# Designing a minibinder for Pseudomonas RepL

The target was a plasmid replication protein RepL domain-containing protein from Pseudomonas.

Target sequence: MNIENRRYIKLPTSDKALEALCKVALTKHSAHTLLIKLCTAADKTETGLHVVYTDKAEIMKWMDCTSENVRRCMNVLIEQKLIAVEHNKAHGMMWIEVKFLNL

Starting binder sequence: GPRETLKKLFKELENQDEVTATIPVSEGIMKEYLREIYIYIYQSKKAAKPGENPKYRLYALEKIDGIVPVILEITESDGIVKTLIIEFEL

This is the structural model for those sequences.
Amino acid sequence: MNIENRRYIKLPTSDKALEALCKVALTKHSAHTLLIKLCTAADKTETGLHVVYTDKAEIMKWMDCTSENVRRCMNVLIEQKLIAVEHNKAHGMMWIEVKFLNL
Amino acid sequence: GPRETLKKLFKELENQDEVTATIPVSEGIMKEYLREIYIYIYQSKKAAKPGENPKYRLYALEKIDGIVPVILEITESDGIVKTLIIEFEL
Repeated sequence: MNIENRRYIKLPTSDKALEALCKVALTKHSAHTLLIKLCTAADKTETGLHVVYTDKAEIMKWMDCTSENVRRCMNVLIEQKLIAVEHNKAHGMMWIEVKFLNL
Repeated sequence: GPRETLKKLFKELENQDEVTATIPVSEGIMKEYLREIYIYIYQSKKAAKPGENPKYRLYALEKIDGIVPVILEITESDGIVKTLIIEFEL
């Protein structure tokens, strides 16, 4: 398969990444699912960061879950330092850095 | 389910250098496949004997025409490269 002219994301397979995924899954299964979705939705910036620009409503649709469950999933990932979130208060949007992708 | 399907694909990969499968799925089921791929990699690394240190490279390609390709490339200790290509049809 020729990927030279096609956007892709390299999913990390280091021991650190594998252990992080295992820890997330043991803590909260739906947080593991959210992390995978964020990985597939991320865009790579010029500085090598991986970022998702989205809102809570969209994440609720991705996960087919409540606002509270989204919050709990996000908190698991933040507490385990796998994502960082910066809010755009003007529009209820978030910049989510997917730190997991650089492990 | 995804675990059993992946077991079959990895078994096929034992006998050839490239396996390609097209799998119609919902987005939720595709995520279950990705989870099972990571479990496979984790378990394989834990089971590896000293001197058997395969390298794993995992790629997800952009969605084109409803298809999201996921590529797992396994470089074995002897240098043989095995490739699993899963085309998820959403």

All structures and effects on binding described here came from computation, and none was measured in an experiment.

## The binder's strands and second helix

The first variant put glutamine in place of Leu61, in the binder's second strand, and was expected to reduce affinity relative to the starting design, which remained the reference. Leucine had nestled against the target's Met1, Ile3, Arg6 and Tyr8. The variant could not be placed reliably on the target, so its contacts were unknown, but a long polar side chain may have been awkward to accommodate there.

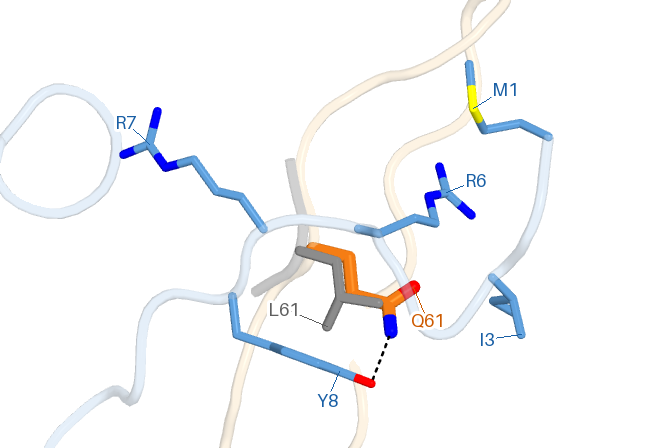
Glutamine (orange) in place of Leu61 (gray), with target residues Met1, Ile3, Arg6, Arg7 and Tyr8 in blue. Throughout, dashed lines are the polar contacts of just the one model drawn; the description keeps to bonds found in a majority of the models.

Methionine in place of Arg35, in the second helix, left predicted affinity about the same and was not kept. Arginine had rested against the target's His29 and His32, whereas methionine reached only His32, and binder Leu61 also lost contact with target Met1. The positive charge appeared dispensable.

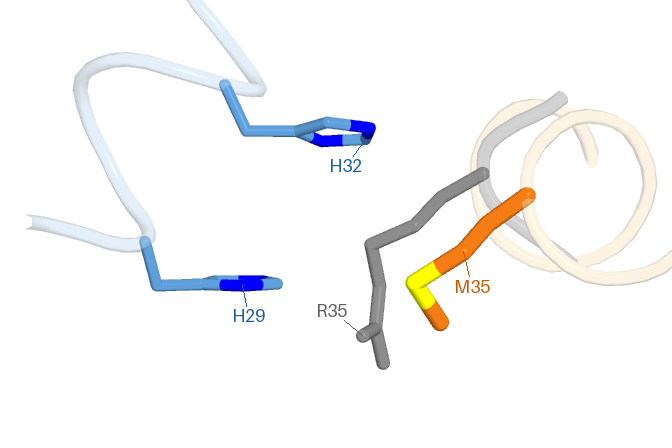
Methionine in place of Arg35, beside target His29 and His32.

With valine in place of Ile67, in the third strand, no real change in affinity was expected, and isoleucine stayed. Both side chains only grazed the target's Arg6. A new contact between binder Tyr59 and target Ile3 brought no evident benefit.

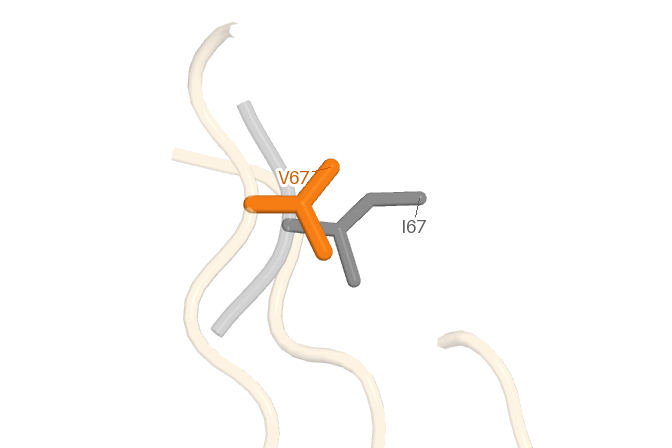
Valine in place of Ile67, with no target residue near enough to be drawn.

Tyrosine in place of Lys31, in the second helix, was expected to enhance affinity, and this variant became the reference. Lysine had held its positive charge close to the target's Lys37. Tyrosine still lay against that residue and also reached target Thr33 and Ile36, so the gain probably reflected relief of repulsion and broader packing. Elsewhere, binder Arg35 and Tyr42 picked up contacts with target Ala25 and Glu19, respectively, while binder Lys45 lost a hydrogen bond to the backbone of target Thr13.

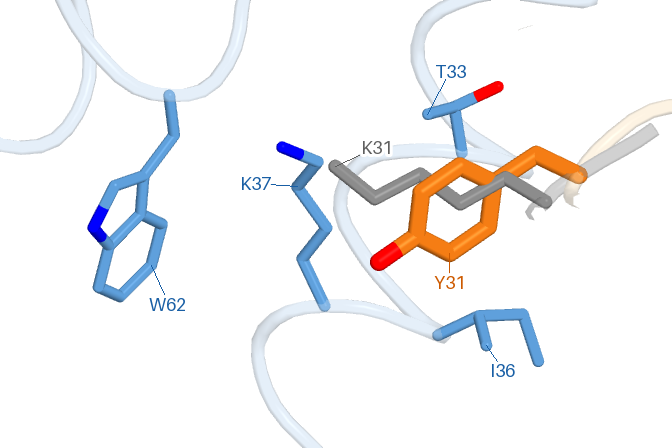
Tyrosine in place of Lys31, with target Thr33, Ile36, Lys37 and Trp62.

## The paired strands

Alanine in place of Leu58 was expected to reduce affinity and was set aside. This part of the binder's second strand paired with the target through backbone hydrogen bonds, and both residues bonded to and touched target Leu11. The contacts therefore did not explain the loss, though a lone methyl group may have filled the space less well.

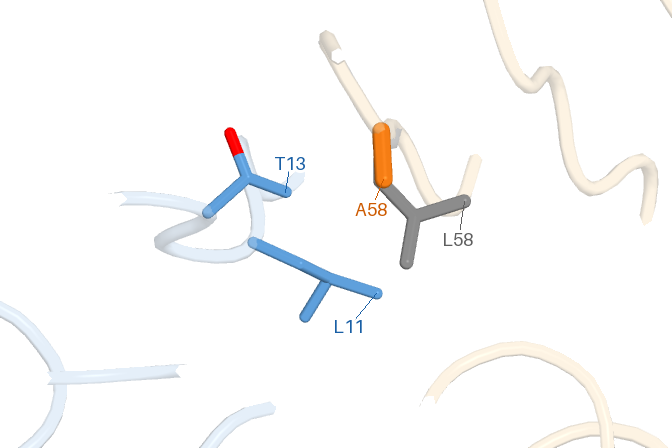
Alanine in place of Leu58, near target Leu11 and Thr13.

One position along, aspartate in place of Tyr59 lowered predicted affinity, so tyrosine was retained. Its ring had spanned the target's Ile3, Tyr8 and Lys10, of which aspartate reached only Tyr8. Binder Ile71 and Ile85 also parted from target Met1. A short, charged side chain was probably a poor substitute for that broad aromatic surface.

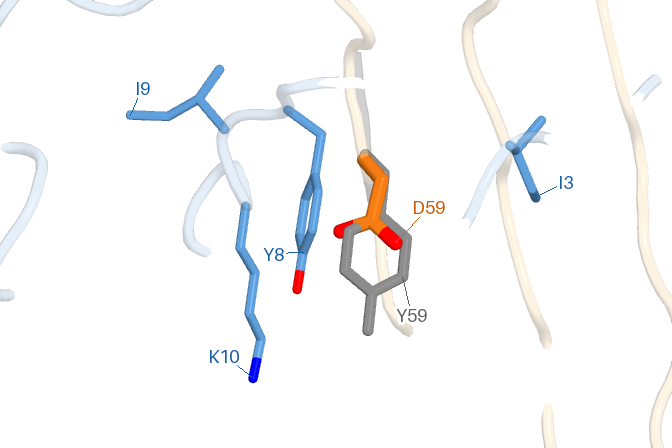
Aspartate in place of Tyr59, with target Ile3, Tyr8, Ile9 and Lys10.

Glutamine in place of Arg57, on the same strand, was expected to leave affinity much as it was, and the reference stood. The mutation removed a positive charge beside the target's Lys10 and let glutamine lie against that lysine. Any repulsion between the original pair had apparently cost little.

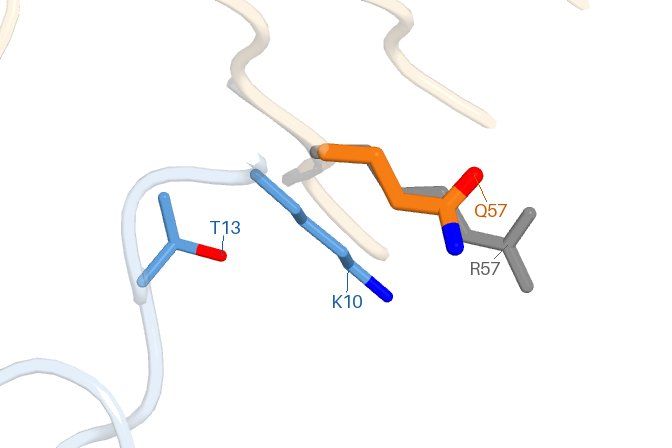
Glutamine in place of Arg57, beside target Lys10 and Thr13.

## The helix face and the loop beside target Arg7

Predicted affinity held steady with glutamine in place of Lys45, in the second helix, and the mutation was not adopted. Lysine had formed a salt bridge with the target's Asp15 and leaned on its Leu18, while glutamine hardly reached either. Salt bridges often yield little net energy because both charges must shed water, which may have applied here.

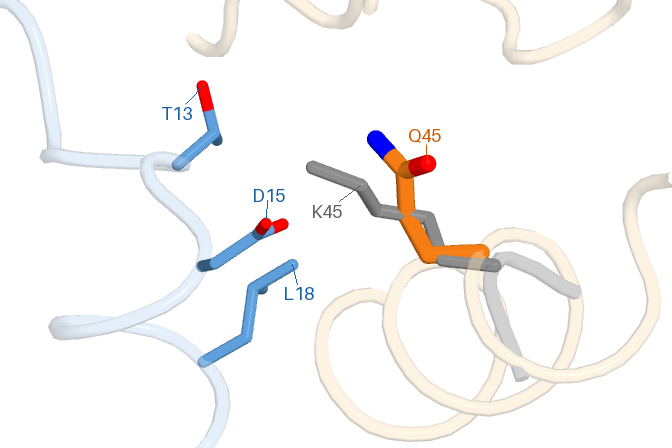
Glutamine in place of Lys45, with target Thr13, Asp15 and Leu18.

Proline in place of Glu62, in the loop after the second strand, was expected to reduce affinity and was dropped. It preserved a backbone hydrogen bond to the target's Arg6 and still touched Arg7, but the hydrogen bonds to the Arg7 backbone disappeared. Proline has no amide hydrogen to donate, so it probably disrupted the end of the strand pairing. Binder Pro69 also lost contact with target Arg6.

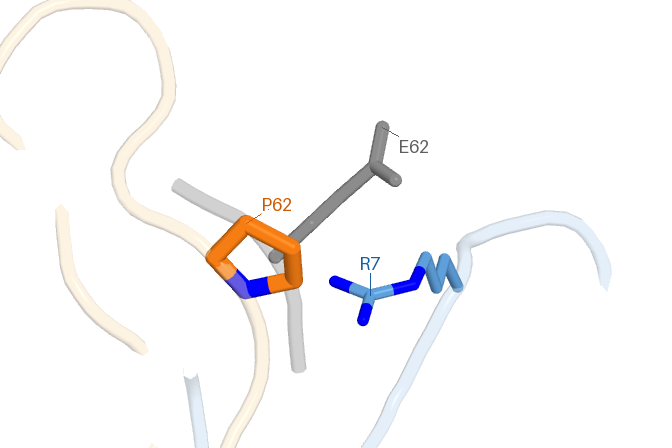
Proline in place of Glu62, next to target Arg7.

Back on the helix, threonine in place of Lys45 made no appreciable difference to expected affinity, and lysine stayed. Like glutamine, threonine only brushed the target's Asp15 and Leu18, a further sign that the salt bridge contributed little.

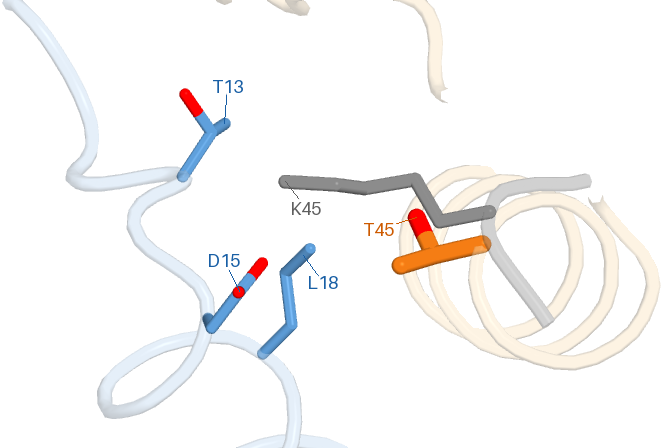
Threonine in place of Lys45, with target Thr13, Asp15 and Leu18.

Leucine in place of Tyr38, on the same helix, was predicted to reduce affinity and was not carried forward. It maintained contact with the target's Leu18 and Leu21 but could not reproduce tyrosine's hydrogen bond to the backbone of target Pro12. Binder Arg35 lost contact with target Ala25, although binder Lys45 regained its bond to target Thr13. Hydrophobic packing alone seemed to serve position 38 less well than packing combined with a polar group.

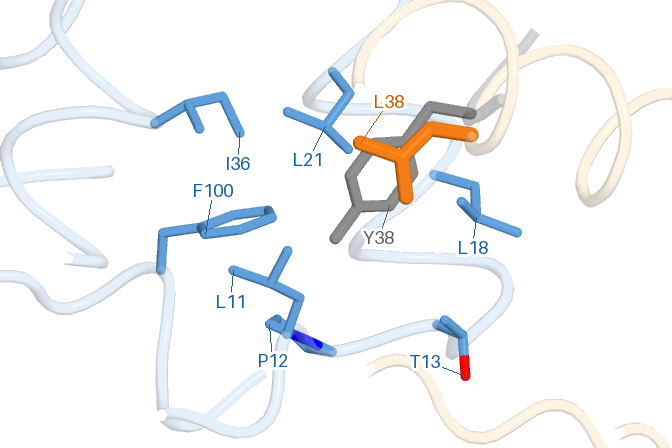
Leucine in place of Tyr38, among target residues including Pro12, Leu18 and Leu21.

## In and around the second strand

The next variant combined glutamine in place of Tyr56, in the second strand, with tryptophan in place of Ile64, in the following loop, and was expected to reduce affinity sharply. In the reference, which was retained, the backbone of Tyr56 bonded to target Thr13, and Ile64 lay against target Arg6. No trustworthy model of the new complex emerged, and the loss could not be assigned to either mutation.

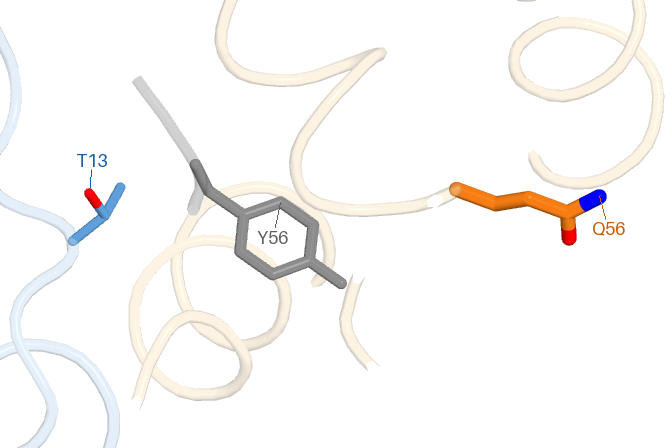
Glutamine in place of Tyr56 near target Thr13, with the variant laid onto the earlier design's pose.

Aspartate in place of Ile64, on its own, was roughly neutral for predicted affinity and was not kept. Contact with the target's Arg6 became marginal, and binder Arg35 left target Ala25. Meanwhile, binder Glu62 gained a salt bridge with target Arg7, and binder Lys45 bonded to the backbone of target Thr13. These shifts may have offset one another.

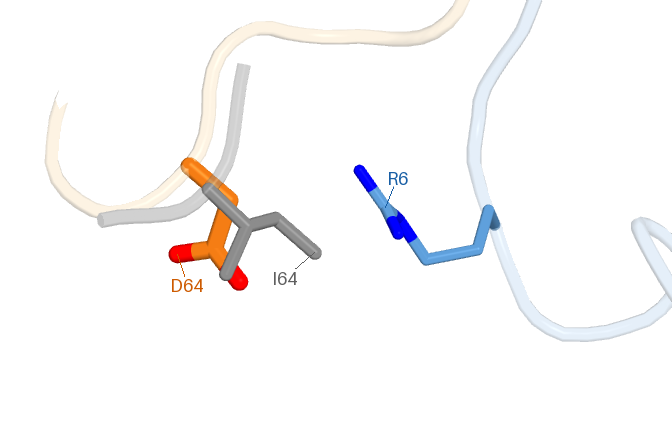
Aspartate in place of Ile64, beside target Arg6.

Glycine in place of Leu61 was expected to enhance affinity greatly, making this variant the new reference. Leucine had pressed against the target's Ile3, Arg6 and Tyr8, whereas glycine only skimmed Arg6, Arg7 and Tyr8. Its binder neighbours, however, gained contacts: Glu62 packed against target Arg6, the backbone of Ile67 hydrogen-bonded to that arginine, and Pro69 met target Ile3.

Removing the side chain may have let the loop and third strand settle closer to the target, which neither leucine nor the similarly bulky glutamine would have allowed. The benefit came despite binder Arg35 and Ile71 losing touch with target Ala25 and Met1, respectively.

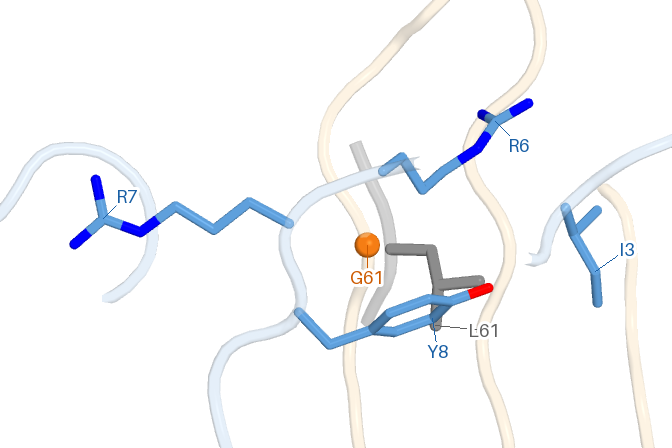
Glycine in place of Leu61, with target Ile3, Arg6, Arg7 and Tyr8.

## Helix and strand around target Leu11

Glutamine in place of Tyr38, together with valine in place of Leu58, raised predicted affinity, and both mutations entered the reference. On the helix, glutamine gave up the bond to target Pro12 and the contact with Leu18, but stayed against the target's Leu21 and hydrogen-bonded to its His32. On the strand, valine preserved the backbone bond and packing with target Leu11 and added a contact with Thr13. Unlike the earlier leucine at 38 and alanine at 58, each made a new interaction, but neither was tested alone, so the credit belonged to the pair.

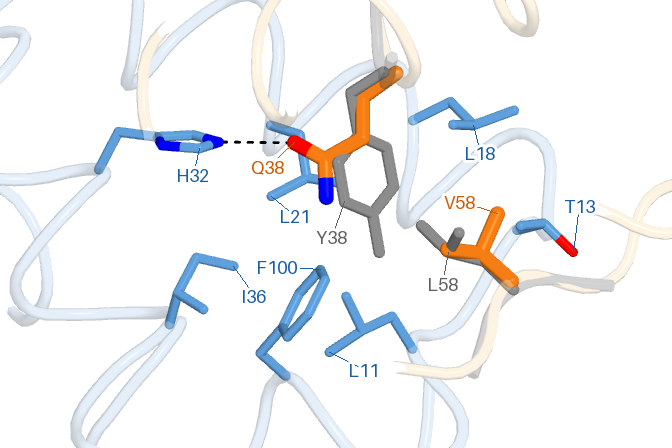
Glutamine in place of Tyr38 and valine in place of Leu58, with target residues including Leu11, Thr13, Leu18, Leu21 and His32.

Isoleucine in place of Ala60, in the second strand, was expected to enhance affinity and was carried forward. The backbone hydrogen bond with target Ile9 persisted, while the larger side chain reached the target's Leu11 and Thr40. Binder Leu34 also came into contact with target Leu11 and Ile36. Isoleucine, whose branched shape suits strands, probably filled space that alanine had left open.

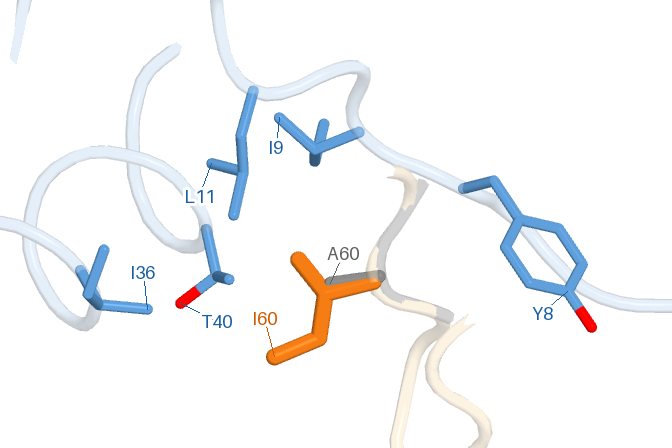
Isoleucine in place of Ala60, with target Tyr8, Ile9, Leu11, Ile36 and Thr40.

## The whole interface

That variant was the best of the series, carrying Tyr31, Gln38, Val58, Ile60 and Gly61. Its interface was modelled with confidence, and its expected affinity was far higher than that of the starting design.

Final binder sequence: GPRETLKKLFKELENQDEVTATIPVSEGIMYEYLREIQIYIYQSKKAAKPGENPKYRVYIGEKIDGIVPVILEITESDGIVKTLIIEFEL

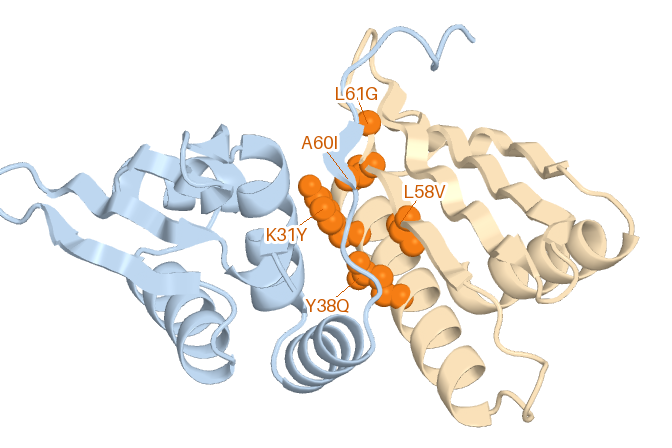
The final complex, with the target in pale blue, the binder in pale orange and side chains that differ from the start as orange spheres.

The predictions favored a binder whose second strand and adjoining loop paired with the backbone of target Arg7, Ile9 and Leu11. Along that strand, they preferred a branched hydrophobic residue at 58, tyrosine at 59, isoleucine at 60 and no side chain at 61. On the helix, they favored an uncharged aromatic at 31, facing target Thr33, Ile36 and Lys37, and a residue at 38 able both to pack against target Leu21 and to form a hydrogen bond.

Binder positions 35, 45, 57, 64 and 67 tolerated the single mutations tried. The choices to avoid, by these predictions, were lysine at 31, a purely hydrophobic leucine at 38, alanine at 58, aspartate at 59, bulk at 61, the combination of Gln56 with Trp64, and proline at 62, where the backbone bonded to the target.